Side-chain swaps in a nanobody modelled against an ArnR1-like winged helix-turn-helix protein

Target, an ArnR1-like winged helix-turn-helix domain-containing protein from a Thermoprotei archaeon: MKLTIDDKMYELDWKEAAVLLVLRLVDWHALTLSDVELVAGNYNRAVQLVKRLVKMGFLKEFRVRKLRIYALTELGERAADEVRRKAEEAGLWKAGLLP

Starting nanobody: QVQLQESGGGLVQAGGSLTLSCAVSGLTSRIIAMGWFRQAPGKEREFVAAILGFNGNTYYTDSVKGRFTISRDNAKNTVFLQMNSLKPEDTAVYYCAANRGAGSGEILDEGGYDYWGQGTQVTVSS

Backbone model:
Amino acid sequence: MKLTIDDKMYELDWKEAAVLLVLRLVDWHALTLSDVELVAGNYNRAVQLVKRLVKMGFLKEFRVRKLRIYALTELGERAADEVRRKAEEAGLWKAGLLP
Amino acid sequence: QVQLQESGGGLVQAGGSLTLSCAVSGLTSRIIAMGWFRQAPGKEREFVAAILGFNGNTYYTDSVKGRFTISRDNAKNTVFLQMNSLKPEDTAVYYCAANRGAGSGEILDEGGYDYWGQGTQVTVSS
Repeated sequence: MKLTIDDKMYELDWKEAAVLLVLRLVDWHALTLSDVELVAGNYNRAVQLVKRLVKMGFLKEFRVRKLRIYALTELGERAADEVRRKAEEAGLWKAGLLP
Repeated sequence: QVQLQESGGGLVQAGGSLTLSCAVSGLTSRIIAMGWFRQAPGKEREFVAAILGFNGNTYYTDSVKGRFTISRDNAKNTVFLQMNSLKPEDTAVYYCAANRGAGSGEILDEGGYDYWGQGTQVTVSS
């Protein structure tokens, strides 16, 4: 999936797009790394997924002791809204594909 | 953009209780955590308690566990610190702080907090 925000293009895989949508829908737009693991399939995939989203500027990492928390940035909220808009335009991927 | 104002400080005898309040206003979206910190004379400011926005989980420094409780109201406009069984060692200026994401990301460290109140004095006499 390709996104354009402030004249910059980003390319997301399906799982990255799904994580952004879940974050946008949950209260406070935050998940633990363990929550991301449920979407990513395993720990190593979750770690790589959040690293990419942090590098893109869509997530910020917070820590409390050993707990890692990932929250949408302002740019990340805009990216998640764009993912939702593109999924709705496709029409075929509505409730059956969204988590 | 976030404004924090503490109240409820004062003089209390050892074994007593106080409730501190922190009024939160301004641009409160994306606050990930609220915290209380304290600074005794001649010492560094130290973490006391924090509450996470997204799940309401609370964290305390060891010396206050079982005596202090951080909470917030349903409208998320006020954060509280209930202080019970107060000791002279709890004497400090208490600061309310908000983590809106500009800091280090560490929730138990003052460097993770980007907005601060002016502080309220708590004095616990023997």

The site centres on the target's strand residues Lys60 to Val64 and the adjoining loop residue Arg65, along which the nanobody's CDR3 runs. CDR2 covers a patch formed by target Trp28, Ala30, Thr32 and Ile69, while CDR1 reaches Phe62 and the helical residues Glu74 and Glu77. Both chains are numbered sequentially, without an antibody numbering scheme, and every swap is in the nanobody. All structures and outcomes here are computed predictions, and none is a laboratory measurement.

(1) The first round applies p.Phe54Thr in CDR2, where the phenylalanine rests against target Trp28, Ala30, Thr32 and Ile69. Relative to the starting design, the swap is predicted to be strongly deleterious. No reliable binding pose emerges. Threonine is short and partly polar, and probably cannot cover this largely hydrophobic patch.

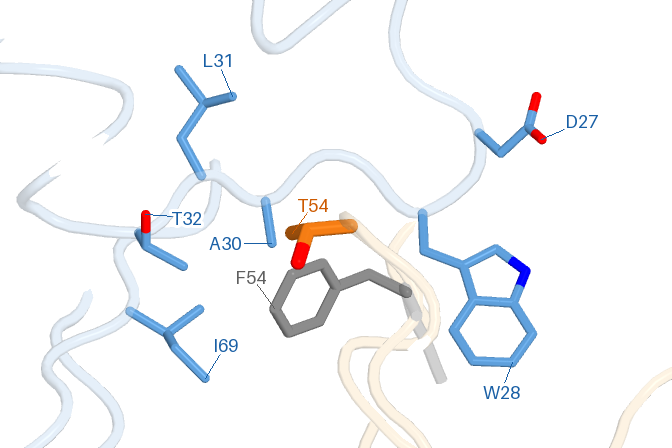
The p.Phe54Thr swap near Trp28, Ala30, Thr32 and Ile69, with the old side chain in gray, the new one in orange and target residues in blue. Only one of the repeated predictions is pictured each time, with dashes for its possible hydrogen bonds; a bond that most other predictions lack is treated as absent in the text.

(2) The same phenylalanine undergoes p.Phe54Tyr, together with p.Asn99Arg in CDR3, whose asparagine lies against target Phe62. The pair is predicted to be very harmful, and the complex cannot be modelled with confidence. A hydroxyl might sit poorly in the hydrophobic patch, or the arginine might be repelled by target Lys60, but the two effects cannot be separated.

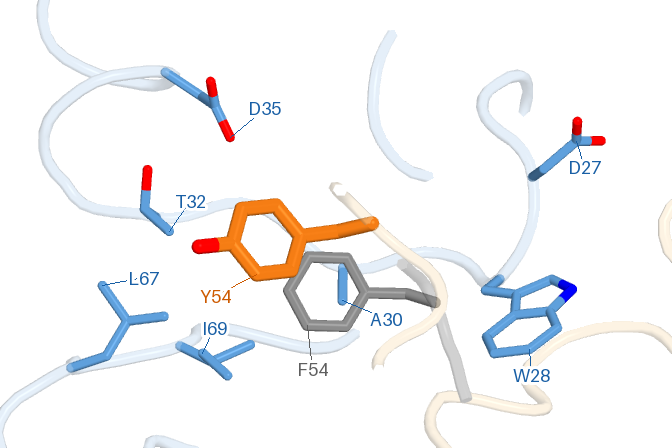
The p.Phe54Tyr swap with target Trp28, Ala30, Thr32 and Ile69.

(3) This round combines p.Arg30Ser in CDR1 with p.Leu52Thr in CDR2. The arginine contacts target Glu74 and forms a salt bridge with Glu77, while the leucine only grazes Ile69. A strongly deleterious effect is predicted, with no dependable pose. Serine cannot supply the salt bridge, which is a plausible cause, although the change at 52 may contribute.

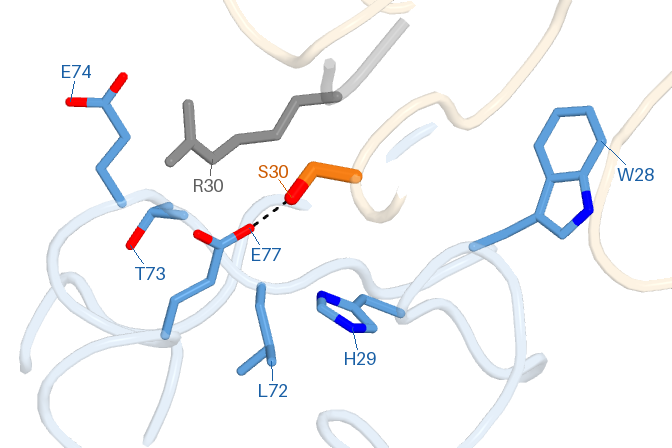
The p.Arg30Ser swap with target Glu74 and Glu77.

(4) In CDR3, p.Glu106Asp shortens a side chain that lies against target Arg63. Modest as it is chemically, the swap is predicted to be very harmful. The model finds no convincing placement for the nanobody. Since the charge is retained, the length of glutamate seems to matter.

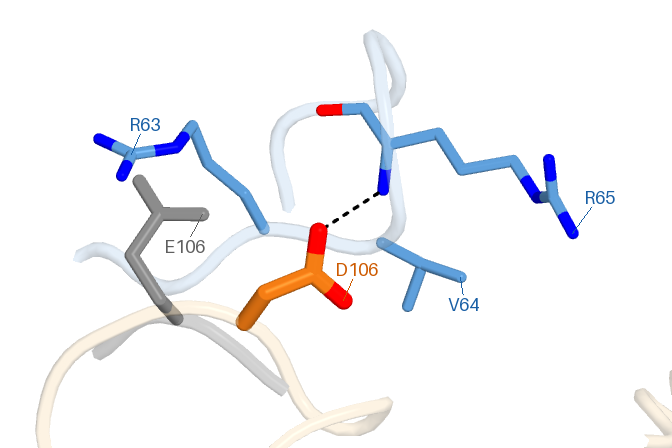
The p.Glu106Asp swap with target Arg63, Val64 and Arg65.

(5) Next, p.Leu108Ile replaces the CDR3 leucine that contacts target Val64 and Arg65 with its isomer. The prediction is strongly deleterious, and the pose is uncertain. Branching next to the backbone may hinder the loop's conformation, but no contacts are available to test that idea.

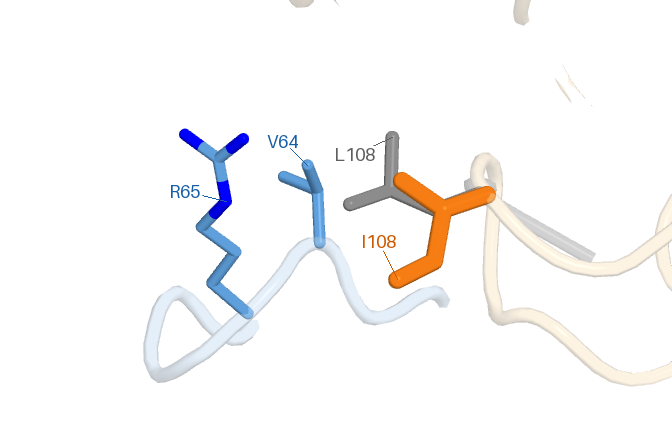
The p.Leu108Ile swap near target Val64 and Arg65, with the variant laid onto the earlier design's pose.

(6) The swap p.Gly105Tyr alters a CDR3 glycine whose backbone hydrogen-bonds to the backbone of target Arg63. It is predicted to be very harmful, leaving no trustworthy pose. Glycine may permit a close approach or a backbone geometry that a bulky ring prevents.

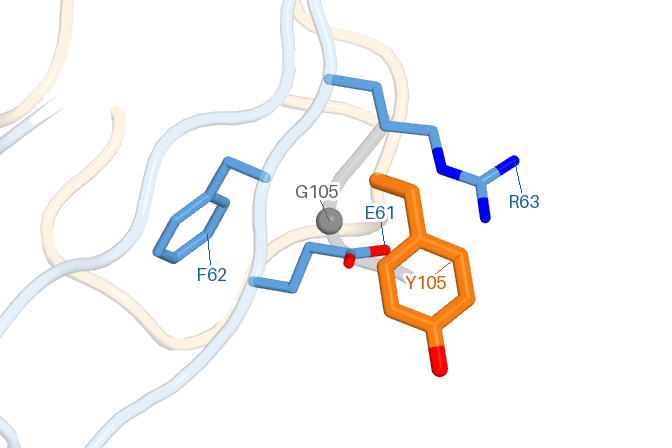
The p.Gly105Tyr swap with target Glu61, Phe62 and Arg63.

(7) Here p.Gly53Asp, at a CDR2 glycine in marginal contact with target Trp28, accompanies p.Glu106Asp, at the glutamate beside Arg63. Together they are predicted to be strongly deleterious. Again no pose is well defined. Because Asp106 has this effect alone, the round says little about Asp53.

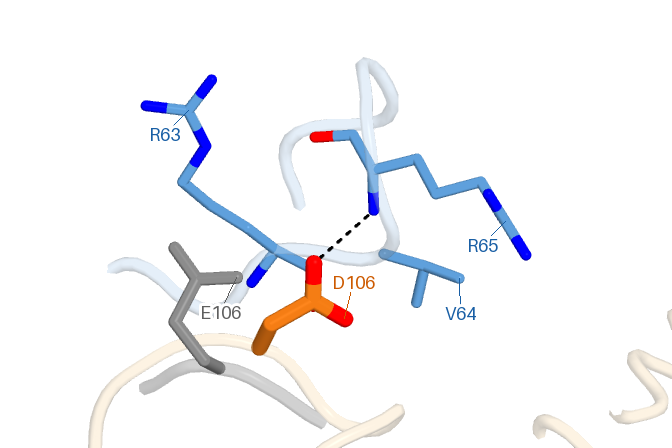
The p.Glu106Asp swap of this pair, with target Arg63, Val64 and Arg65.

(8) The glycine near target Trp28 now undergoes p.Gly53Leu, while p.Leu108Gly removes the side chain that meets Val64 and Arg65. The combination is predicted to be neutral, so the starting design remains the running best. Leu53 only brushes Trp28, Gly108 makes no consistent contact, and the pose shifts. Nanobody Arg30 leaves Glu74 to lie against Trp28 and hydrogen-bond to His29, coming near the like-charged Arg24, while nanobody Ile32 and Asn99 both lose Phe62. Gains and losses may cancel, so neither swap is shown to be harmless alone.

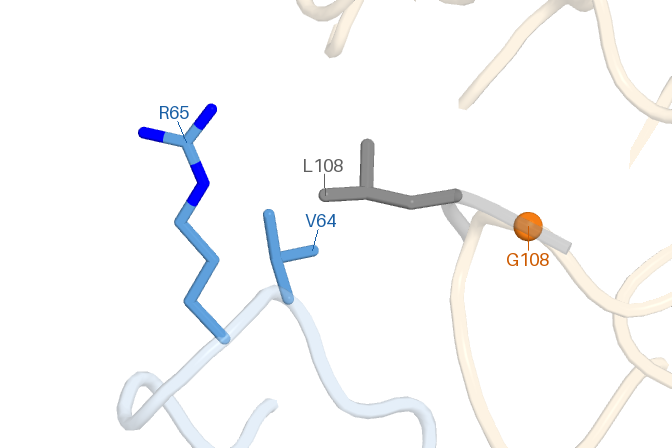
The p.Leu108Gly swap with target Val64 and Arg65.

(9) With p.Gly103Glu, an acidic side chain is added to a CDR3 residue whose backbone hydrogen-bonds to target Lys60. A very harmful effect is predicted, and the nanobody has no reliable placement. Despite the nearby positive charge, the loop may need glycine's flexibility or small size here.

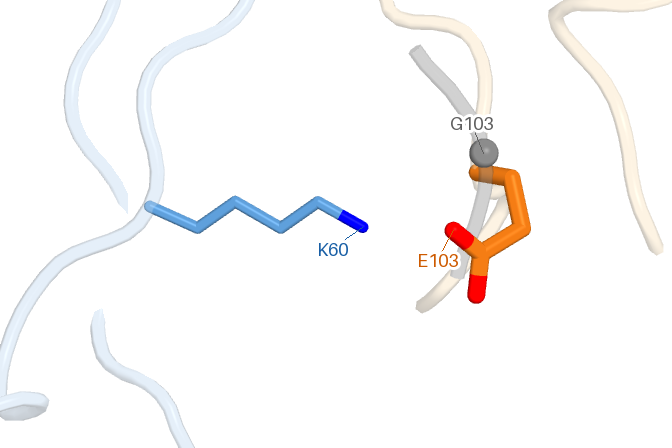
The p.Gly103Glu swap with target Lys60.

(10) The glutamate that rests on target Arg63 is changed by p.Glu106Ser. This is predicted to be strongly deleterious, with no credible pose. Serine and aspartate differ in charge but are both short, which suggests that position 106 needs reach.

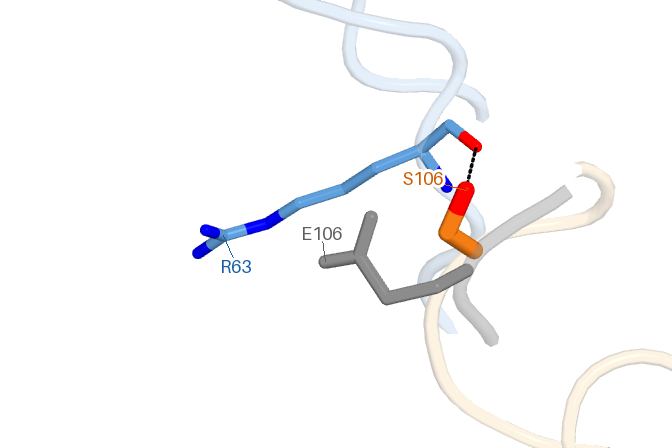
The p.Glu106Ser swap with target Arg63.

(11) This round pairs p.Phe54Met, on the patch of target Trp28, Ala30, Thr32 and Ile69, with p.Gly101Tyr, at a CDR3 glycine whose backbone hydrogen-bonds to Lys60. The pair is predicted to be beneficial and becomes the running best. Met54 keeps the phenylalanine's partners and adds Leu31. Tyr101 gives up the Lys60 bond, but hydrogen-bonds to the backbone of Leu72 and lies against Leu72 and Thr73. Elsewhere, nanobody Ile32 gains Ala71, Leu52 settles against Ile69, and Ser104 forms a backbone hydrogen bond with Arg63. A flexible hydrophobic chain may mould to the patch while the tyrosine extends the interface, but neither swap can be credited alone.

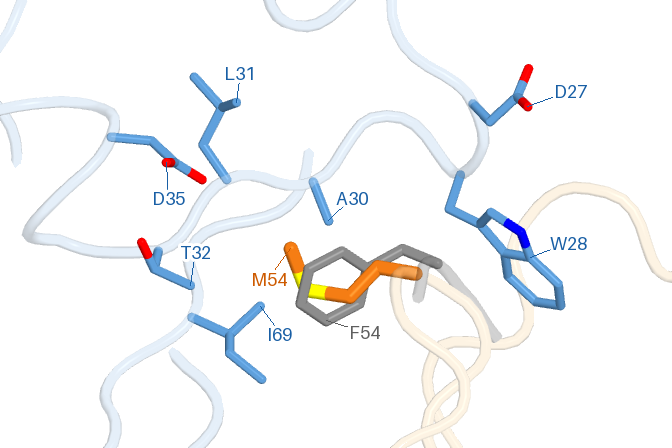
The p.Phe54Met swap with target Trp28, Ala30, Leu31, Thr32 and Ile69.

(12) On this background, p.Gly53Met replaces a glycine that now makes a backbone hydrogen bond with target Trp28. The swap is predicted to be helpful and joins Met54 and Tyr101 in the running best. Met53 preserves the bond and adds side-chain contact with the tryptophan, although framework Arg72 of the nanobody loses Trp28 and Tyr101 no longer rests on target Leu72. The gain probably comes from laying a long, pliable side chain against the indole ring, which Leu53 scarcely reached in its different background.

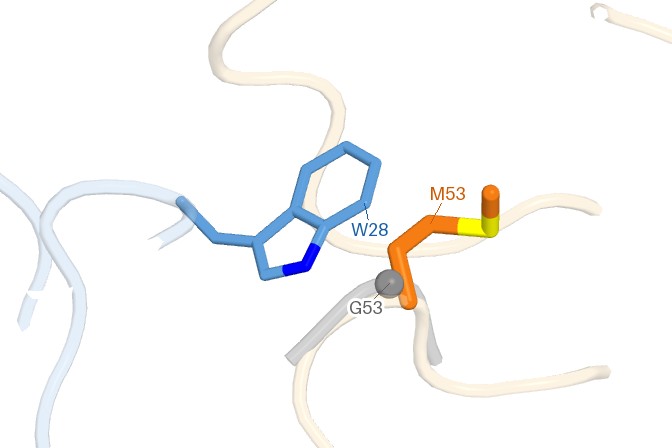
The p.Gly53Met swap with target Trp28.

(13) The swaps p.Met54Asp and p.Glu106Val are made together. In the running best, the methionine contacts target Trp28, Ala30, Leu31 and Ile69, and the glutamate both lies against Arg63 and forms a salt bridge with it. The outcome is predicted to be strongly deleterious. Asp54 abandons the patch for His29, touching it and hydrogen-bonding to its backbone, while Val106 hardly reaches Arg63. The backbone bonds from Met53 to Trp28 and from Ser104 to Arg63 also disappear. The losses of hydrophobic cover and of the salt bridge could each contribute.

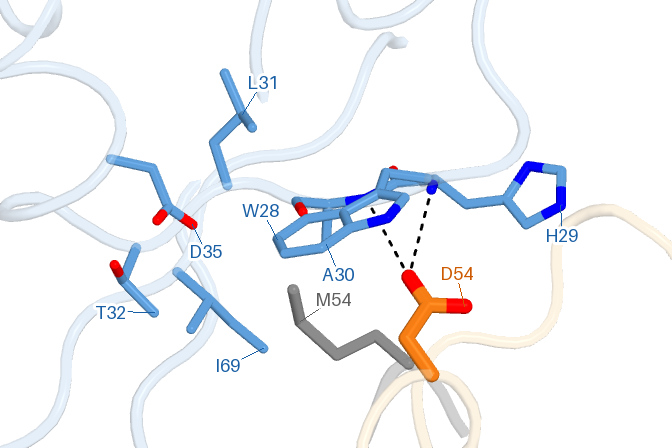
The p.Met54Asp swap with target Trp28, His29, Ala30, Leu31 and Ile69.

(14) The swap p.Leu108Arg changes the leucine that now contacts only target Val64. It is predicted to be very harmful. Arg108 sits close to target Arg65, and Arg63 loses its hydrogen bond with Ser104, its salt bridge with Glu106 and its side-chain contact with Ile107. Repulsion between the arginines probably unsettles this stretch of CDR3.

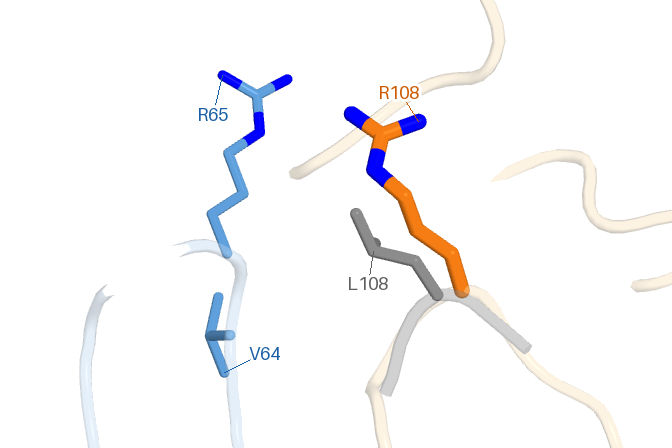
The p.Leu108Arg swap with target Val64 and Arg65.

(15) Here p.Asn99Glu, at the asparagine against target Phe62, is combined with p.Glu106Val, at the salt-bridge partner of Arg63. The prediction for the pair is strongly deleterious. Glu99 keeps Phe62 and gains a salt bridge with Lys60, but Val106 makes only slight contact with Arg63. Tyr101 moves from Thr73 and Glu74 to Ala71, which nanobody Ile32 loses, and Leu52 gains Val64. The new salt bridge apparently cannot offset the losses, although Glu99 is not tested alone.

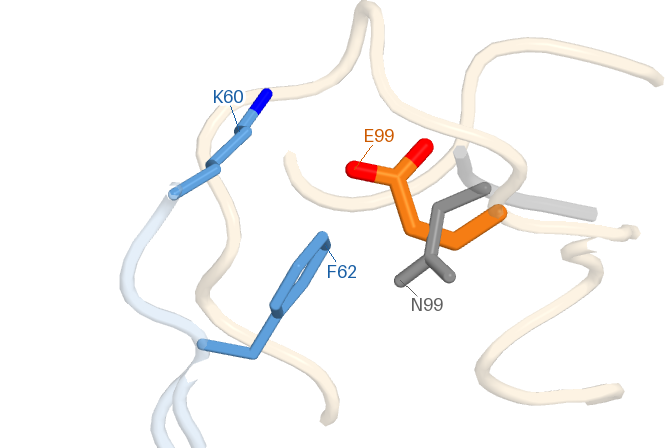
The p.Asn99Glu swap with target Lys60 and Phe62.

(16) This round introduces p.Tyr101Asp and p.Ser104Glu. The tyrosine hydrogen-bonds to the backbone of target Leu72 and rests on Thr73 and Glu74, while the serine makes a backbone hydrogen bond with Arg63. The two are predicted to be very harmful together. Asp101 merely grazes Lys60, and Glu104 lies near the like-charged Glu61. Gly103 loses its bond to Lys60, Ile107 loses side-chain contact with Arg63, and Glu106 trades its salt bridge for contacts with Val64 and the Arg65 backbone. Nanobody Arg30 regains Glu74. Loss of the ring and charge repulsion are both plausible causes.

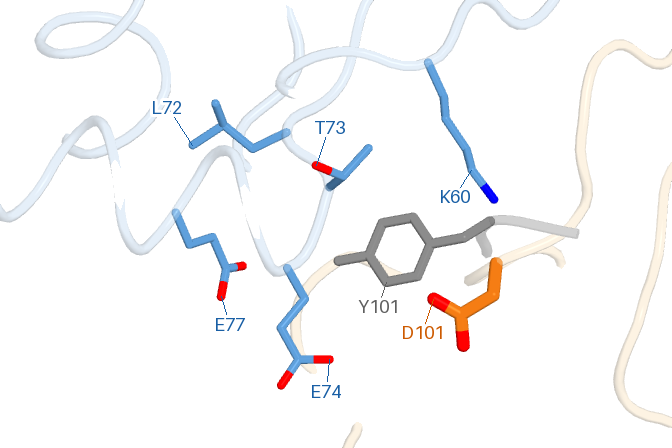
The p.Tyr101Asp swap with target Lys60, Leu72, Thr73 and Glu74.

(17) The serine whose backbone bonds to target Arg63 undergoes p.Ser104Asn. This swap is predicted to be harmless but no improvement, and the running best keeps serine. Asn104 makes the same bond, suggesting that either small, uncharged side chain leaves the backbone well placed.

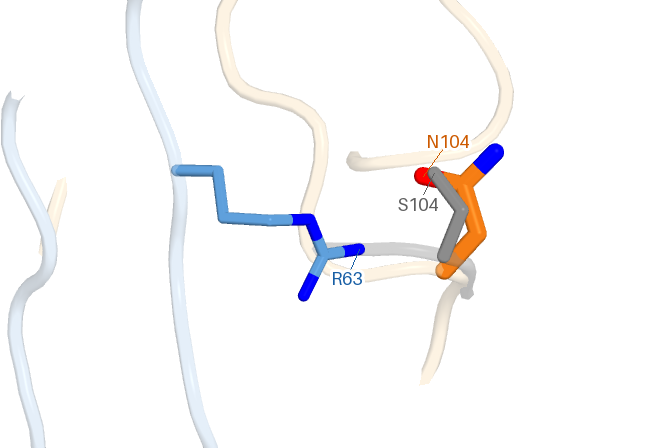
The p.Ser104Asn swap with target Arg63.

The best design overall comes from round 12 and carries p.Gly53Met, p.Phe54Met and p.Gly101Tyr. It is predicted to be far better than the start, although its modelled interface is only moderately confident.

Final nanobody: QVQLQESGGGLVQAGGSLTLSCAVSGLTSRIIAMGWFRQAPGKEREFVAAILMMNGNTYYTDSVKGRFTISRDNAKNTVFLQMNSLKPEDTAVYYCAANRYAGSGEILDEGGYDYWGQGTQVTVSS

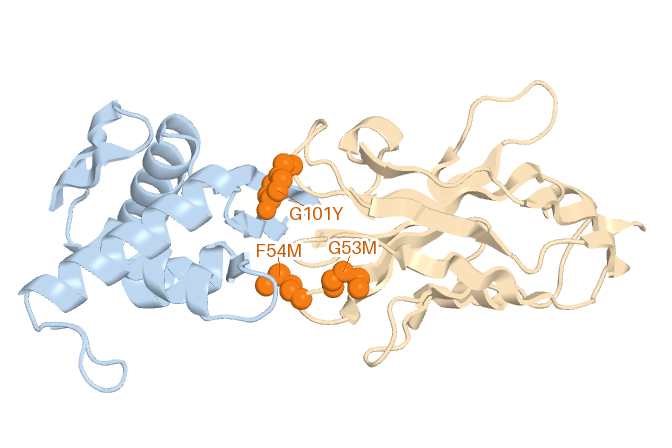
The final complex, with the target in pale blue, the nanobody in pale orange and the side chains that differ from the start as orange spheres.

For this target, the predictions favor a CDR3 that follows the Lys60 to Val64 strand through backbone hydrogen bonds from positions 103, 104, 105 and 107. They favor glycine at 103 and 105, serine or asparagine at 104, the full length of glutamate at 106 beside Arg63, and leucine at 108 against Val64. In CDR2, flexible hydrophobic side chains suit the patch around Trp28, with methionine favored at 53 and, together with a Tyr101 that reaches Leu72 to Glu74, at 54. Nanobody Arg30, paired with target Glu77, appears worth keeping. The predictions disfavor short side chains at 106, tyrosine at 105, glutamate at 103, isoleucine at 108 and a small polar residue at 54. They also argue against a positive charge at 108 near target Arg65 and, on less direct evidence, a negative charge at 104 near Glu61.